User: Which surface of the Buchnera aphidicola ribonuclease P protein component does this minibinder cover?

Target: MIKYSLNKNFRLLTSRQYKFVLKNSYKVQFNEIIILGRVNNFNYPRLGISISKQNVRNSVERNYIKRLVREFFRVHKNNLLLMDYVVIVKKKIFRYKNRIFLNKLKYLWSRYFFNLKN

Starting binder: MKSKAQRAKDRAENEKEAAPYRKKAGVLNQKFVALGNAGDDSPAQKKKIRETRKKFVAVLKKYFAVEAKI

Modelled complex:
């Protein structure tokens, strides 16, 4: 049975796994969103998300943003280069409509797509 | 500060320059998937995976050098 959520195998779970990407990675950035990517040793990509309480204080908003990022990743993971990704969300993201945020994700993460279908 | 229109123009130019590297990266990416899915743990297969990864990293360095110019 296929799970609806992102399987643990596709998530960065430990600080060591996050640190691996943070130490040496490619970086794409647009305003408050940064996507770091580092080539991994797996035949699938993985996702970590970093939203600090200092940048988005409301935990409901943080969890909502994480859900949007995970869903975008889940939908597109088979077109992503085989990397570990860390999505960093800085300030003021909660002001945006979902559509604007998702367009920014598409703009940034598409630089890591190997197939550029519209 | 670049306008939205200028950012779109710069992105189109960078995508045109980056296209050959993206194509090479895509081919190597799919080769990785295939090698990993084969389930072959032999030393020869592991060597092939390492060599493919080395090429992949080299191509990605060139690709992101172009893409980062925005």
């Amino acid at each position: 049975m296929i799970k609806y959520s992102l399987n643990k195998n596709f998530r960065l779970l430990t600080s060591r796994q996050y640190k691996f990407v943070l130490k040496n990675s490619y970086k794409v950035q647009f305003n408050e969103i940064i996507i770091l990517g580092r080539v991994n040793n797996f035949n699938y990509p993985r996702l970590g998300i970093s939203i600090s309480k200092q940048n988005v204080r409301n935990s409901v908003e943080r969890n909502y943003i994480k859900r949007l990022v995970r869903e975008f990743f889940r939908v597109h993971k088979n077109n992503l280069l085989l990397m570990d990704y860390v999505v960093i969300v800085k300030k003021k993201i909660f002001r945006y409509k979902n559509r604007i945020f998702l367009n920014k994700l598409k703009y940034l993460w598409s630089r890591y797509f190997f197939n550029l279908k519209n | 500060m670049k306008s939205k229109a200028q950012r779109a123009k710069d992105r189109a130019e960078n995508e045109k320059e980056a296209a050959p590297y993206r194509k090479k990266a895509g081919v190597l990416n799919q080769k990785f998937v295939a090698l990993g899915n084969a389930g072959d743990d032999s030393p020869a297969q592991k060597k092939k995976i390492r060599e493919t990864r080395k090429k992949f990293v080299a191509v990605l360095k060139k690709y992101f050098a172009v893409e980062a110019k925005i």

Reply: Its two helices cover a largely hydrophobic patch formed by target Tyr26, Val39, Leu81, Leu82, Met83, Tyr112 and Phe114, bordered by an asparagine-rich loop and Arg111. All structures and binding outcomes here are computed, not measured.

User: After the binder mutation Val57→Ile, does binding go down?

Reply: No, predicted binding stays about level. Either side chain rests on target Val39 from the second helix, so the extra carbon seems to add little. The start remains the running best.

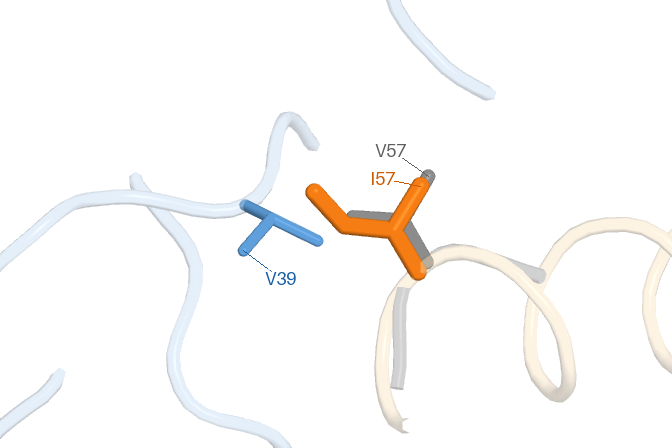
Val57→Ile near target Val39, with the old side chain gray, the new one orange and target residues blue. The close-ups each come from a single predicted structure, whose polar contacts are dashed; the text follows the consensus of the predictions, so the two can differ.

User: Should I prioritize Asn29→Phe?

Reply: No, predicted binding falls sharply. In the first helix, Asn29 lies against target Leu81, Leu82 and Phe114 and hydrogen-bonds to the Leu82 backbone. Phenylalanine cannot make that bond and may be too bulky, though this candidate cannot be placed reliably.

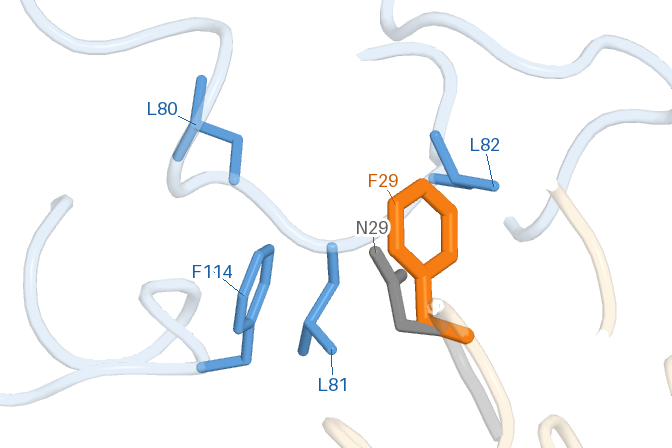
Asn29→Phe, overlaid on the earlier pose, near target Leu81, Leu82 and Phe114.

User: So if I introduce Arg22→Met/Ala25→Ser, does binding go down?

Reply: Yes, it is predicted to drop. Arg22 hydrogen-bonds to the target backbone at Ser110 and Phe113, whereas methionine offers only nonpolar contact with Leu81, Phe113 and Phe114. Binder position 25 grazes Leu81 either way. Neither mutation can be blamed alone.

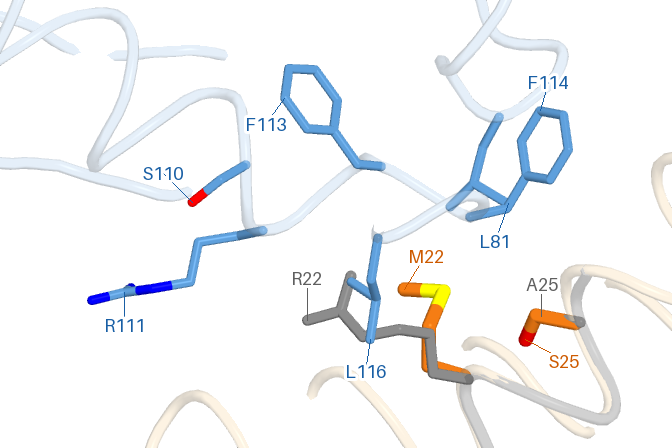
Arg22→Met/Ala25→Ser near target Leu81, Ser110, Phe113 and Phe114.

User: Does binding fall after Val33→Ile/Glu67→Tyr?

Reply: No, predicted binding rises instead, making this the running best. Position 33 stays on target Leu82. Tyr67 replaces a salt bridge to target Arg111 with packing, and binder Tyr63 and Phe64 also settle against that arginine. Its flat charged group may suit aromatic neighbors, though the mutations' contributions are not separated.

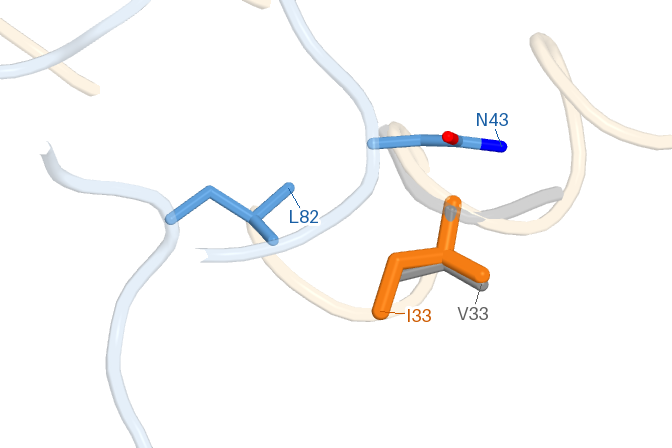
Val33→Ile near target Asn43 and Leu82.

User: Is Phe56→Leu/Phe64→Trp worth prioritizing?

Reply: No, modelled binding falls. Leu56 loses the ring's contacts with target Val39 and Leu81. Trp64 keeps target Tyr26, Arg111 and Tyr112, but both it and binder Leu60 lose Met83. Either mutation could loosen the second helix's fit.

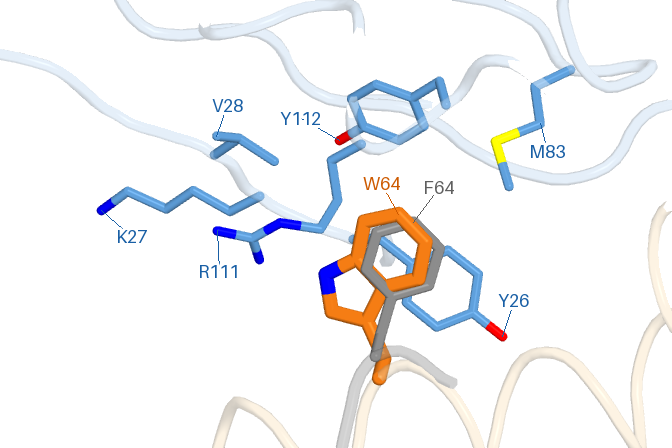
Phe64→Trp near target Tyr26, Met83, Arg111 and Tyr112.

User: If I introduce just Phe56→Met, does binding drop?

Reply: Yes, it drops in the prediction. Methionine retains target Val39 but not Leu81, suggesting that the broad phenyl ring spans them better than a flexible chain.

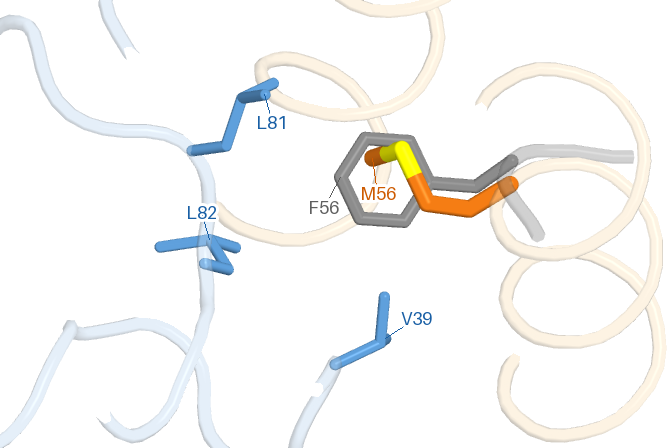
Phe56→Met near target Val39, Leu81 and Leu82.

User: After Lys61→Gln/Phe64→Trp, is binding lower?

Reply: Yes, computed binding goes down. Position 61 loses its backbone hydrogen bond to target Tyr26, while Trp64 trades target Met83 for Val28. Tryptophan again accompanies a decline, though never as the only mutation.

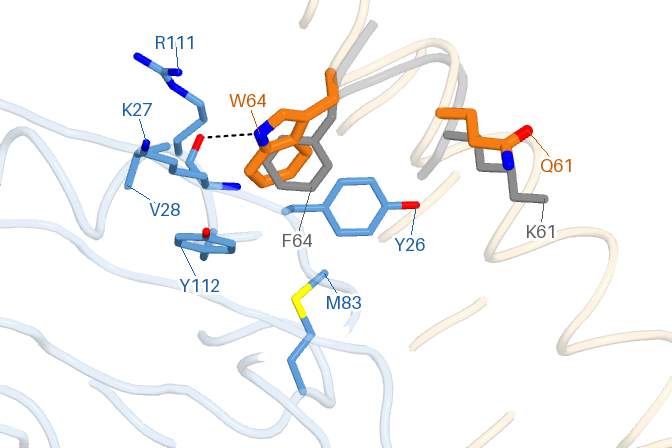
Lys61→Gln/Phe64→Trp near target Tyr26, Val28, Met83 and Tyr112.

User: Should I favor Arg22→Met/Ile33→Glu when choosing binders to make?

Reply: There is no particular reason to; predicted binding is about unchanged. Met22 again forfeits the hydrogen bonds to the target backbone, and Glu33 only brushes target Asn43 and Leu82. Binder Arg53 gains a bond to the target Val39 backbone, which may compensate. Losing Arg22 is apparently tolerable in some settings.

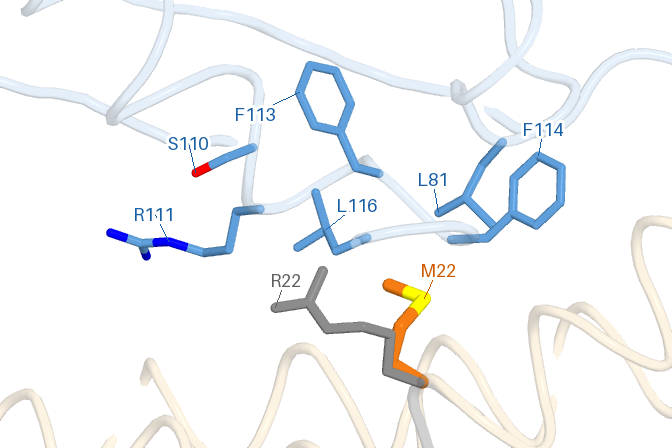
Arg22→Met near target Leu81, Ser110, Phe113 and Phe114.

User: So with Ile33→Val/Tyr67→Phe, does binding go down?

Reply: No, it is predicted to go up, and this becomes the running best. The positions keep their respective target partners, Leu82 and Arg111, so the contacts do not explain the gain. This candidate differs from the start only by Glu67→Phe, which supports a ring there.

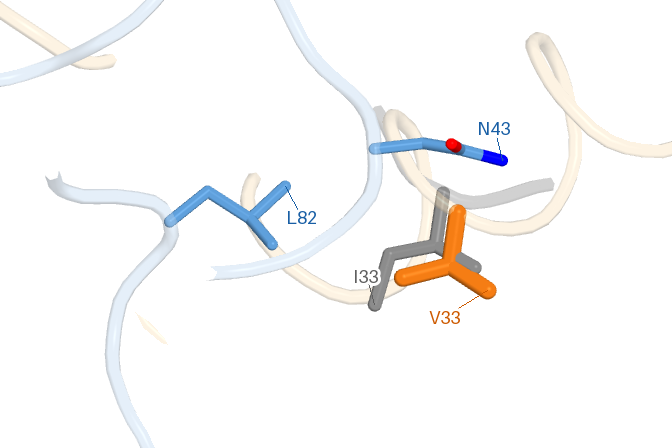
Ile33→Val near target Asn43 and Leu82.

User: Does Phe32→Leu lower binding?

Reply: No, modelled binding rises, and Leu32 joins the running best. Leucine keeps the contact with target Leu82, which binder Phe56 now reaches too. The smaller side chain may let the helices fit around Leu82 more comfortably.

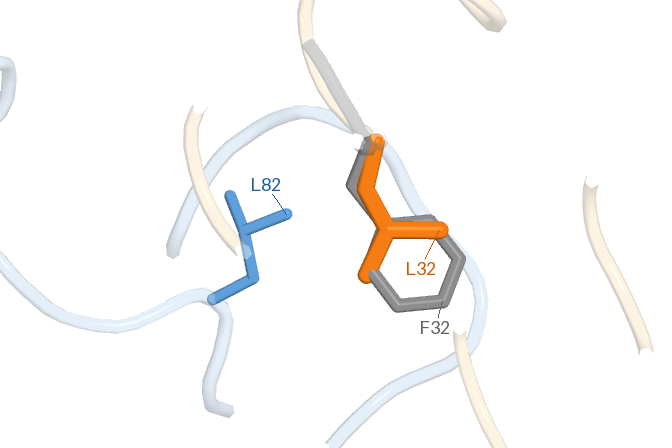
Phe32→Leu beside target Leu82.

User: Should Asn29→Glu/Lys61→Met be a priority?

Reply: No, predicted binding falls steeply, and no dependable bound arrangement emerges. Lys61 only skims target Tyr26, whereas Asn29 bonds to the target Leu82 backbone. A negative charge in that hydrophobic setting is a plausible cause, but it is not isolated.

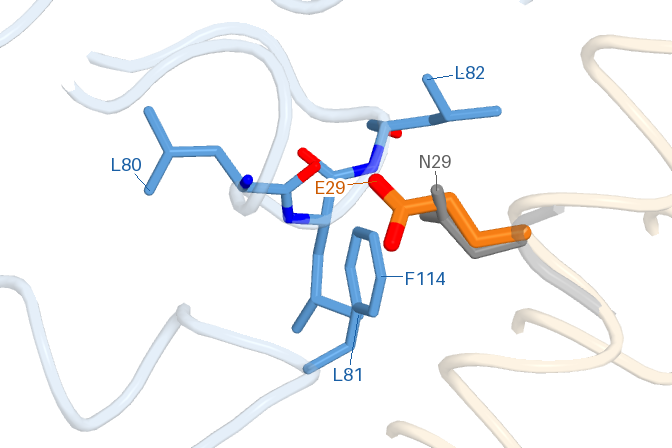
Asn29→Glu, overlaid on the earlier pose, near target Leu81, Leu82 and Phe114.

User: If I introduce Leu60→Val/Lys62→Glu, does binding drop?

Reply: No, it is expected to hold steady. Position 60 shifts from target Leu81 to Tyr26, perhaps an even trade, and neither residue at 62 makes lasting contact with the target.

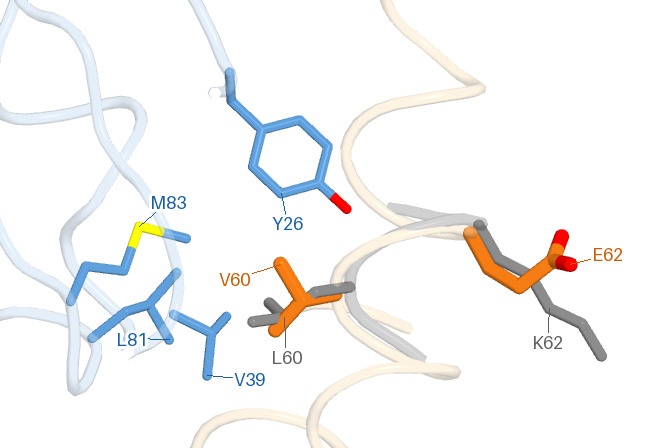
Leu60→Val/Lys62→Glu with target Tyr26, Val39, Leu81 and Met83.

User: After Leu32→Phe/Tyr63→Phe, does binding go down?

Reply: Yes, predicted binding declines. Position 32 still meets target Leu82, and Phe63 stays against target Arg111 but loses the hydroxyl's bond to its backbone. Undoing the favorable Leu32 could account for the decline, so that bond need not matter.

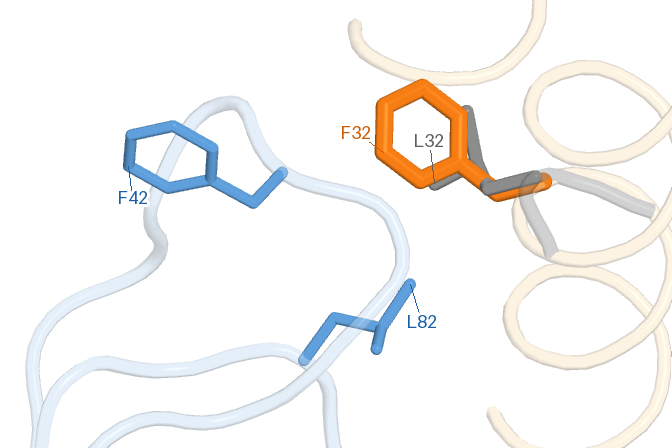
Leu32→Phe near target Phe42 and Leu82.

User: Should I prioritize Tyr21→Leu/Gln45→Ala?

Reply: Not particularly; computed binding is about the same. Neither position engages the target consistently, before or after, which probably explains it.

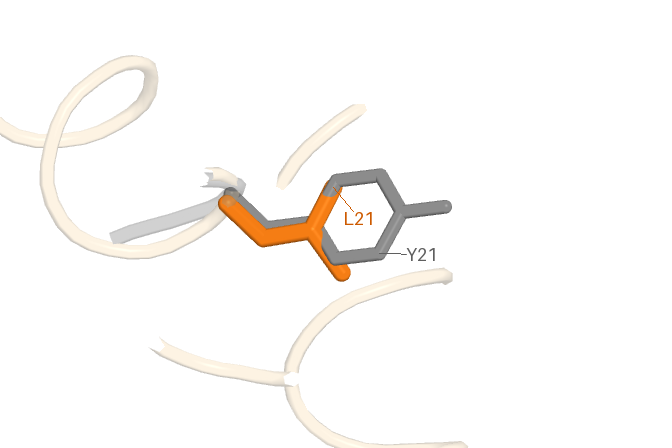
Tyr21→Leu, with no target residue close enough to draw.

User: So if I introduce Gly26→Met/Phe64→Met, does binding fall?

Reply: Yes, the predicted drop is large. Binder Met26 presses on target Phe114, which glycine hardly reaches, and Met64 loses target Met83. Crowding in the first helix, loss of the ring in the second, or both could be responsible.

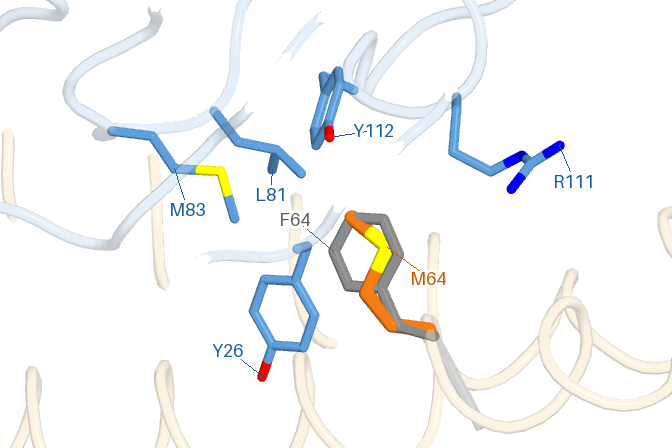
Phe64→Met near target Tyr26, Met83, Arg111 and Tyr112.

User: Is binding lower after Asn29→Gln/Phe64→Leu?

Reply: Yes, it is predicted to be far lower. Gln29 keeps the bond to the target Leu82 backbone and also bonds to that of Leu80, but binder Leu32 and Val33 lose Leu82, and binder Asn37 loses target Asn43. Leu64 also gives up target Arg111. The longer amide may displace the first helix, though either mutation could contribute.

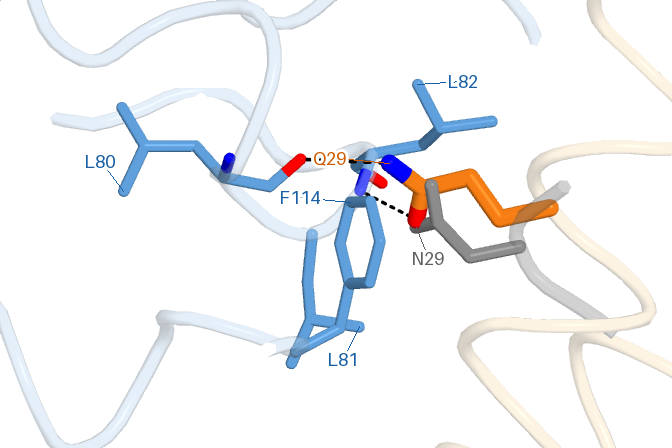
Asn29→Gln near target Leu80, Leu81, Leu82 and Phe114.

User: Does Arg11→Ala/Phe67→Tyr deserve priority?

Reply: Not especially; modelled binding is roughly unchanged. Alanine removes a hydrogen bond to target Tyr107, while either ring at 67 lies against target Arg111. That bond seems dispensable here.

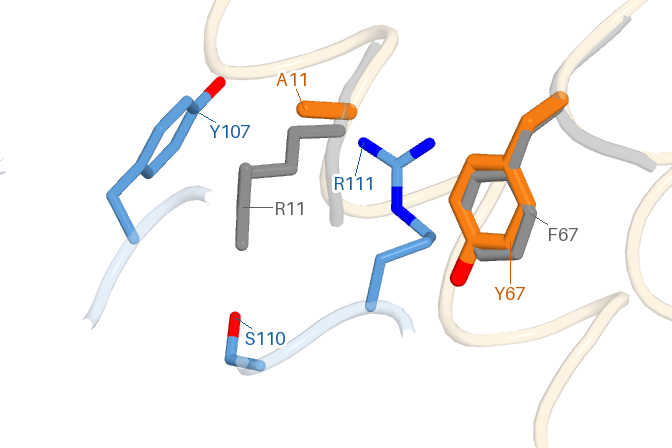
Arg11→Ala/Phe67→Tyr near target Tyr107, Ser110 and Arg111.

User: With Leu60→Val alone, does binding go down?

Reply: No, predicted binding holds about steady. Valine again exchanges target Leu81 for Tyr26, suggesting that either aliphatic side chain serves. The running best keeps Leu60.

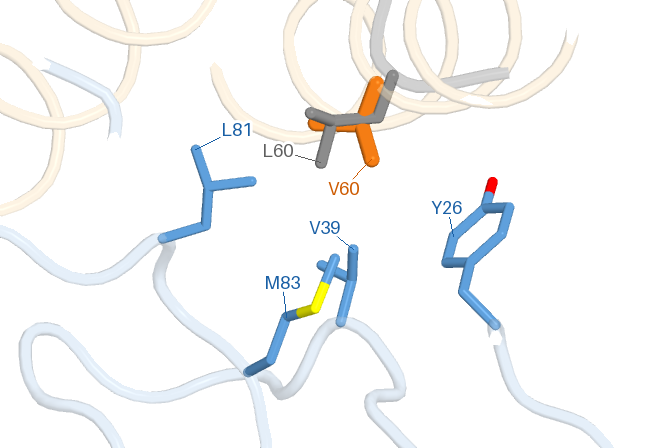
Leu60→Val near target Tyr26, Val39, Leu81 and Met83.

User: After Leu60→Val/Tyr63→Thr, does binding go down?

Reply: No, predicted binding goes up, and both mutations enter the running best. Val60 meets target Tyr26, while Thr63 gives up tyrosine's hold on target Arg111. Binder Arg11 now lies against Arg111 and bonds to target Ser110 and the Tyr107 backbone. Since Val60 alone is neutral, Thr63 appears to make the difference in this pairing, perhaps by leaving room for Arg11.

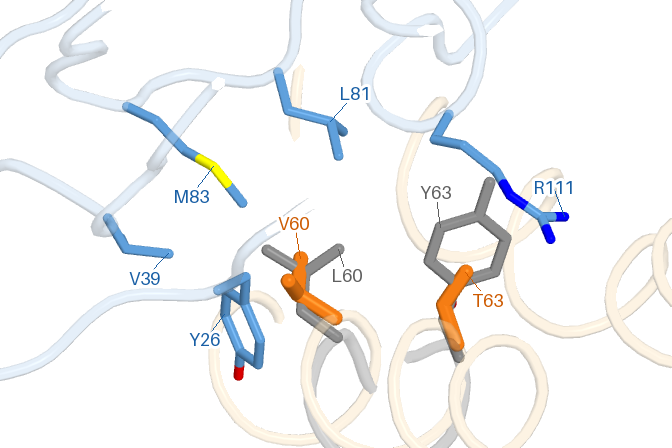
Leu60→Val/Tyr63→Thr near target Tyr26, Leu81 and Arg111.

User: Which candidate is best overall?

Reply: The one carrying Phe32→Leu/Leu60→Val/Tyr63→Thr/Glu67→Phe, which is predicted to bind far better than the start, with a confidently modelled interface.

Final binder: MKSKAQRAKDRAENEKEAAPYRKKAGVLNQKLVALGNAGDDSPAQKKKIRETRKKFVAVVKKTFAVFAKI

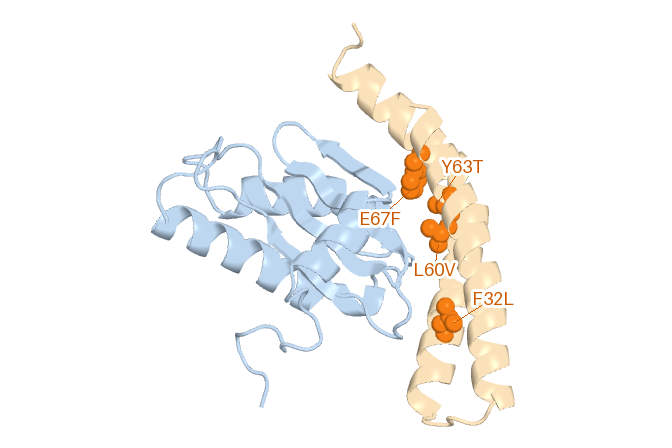
The final complex, with the target pale blue, the binder pale orange and side chains that differ from the start as orange spheres.

User: What does this target want from a binder?

Reply: On the first helix, the predictions favor Asn29, a short neutral amide that bonds to the target Leu82 backbone, with aliphatic Leu32 and Val33 against the same residue. On the second, they favor Phe56 across target Val39, Leu81 and Leu82, Phe64 against Tyr26 and Tyr112, and a ring at 67 on Arg111, along with the smaller pair Val60 and Thr63. At the edges, binder Asn37 and Arg53 bond to the asparagine-rich loop, and binder Arg11 and Arg22 bond around target Ser110, although each of those last two is replaceable in one candidate.

The predictions disfavor methionine at 56 and larger or charged residues at 29. Replacing Phe64 or enlarging binder Gly26 also looks risky, though that evidence comes only from paired mutations. Overall, they favor preserving a snug hydrophobic fit over simply adding hydrogen bonds.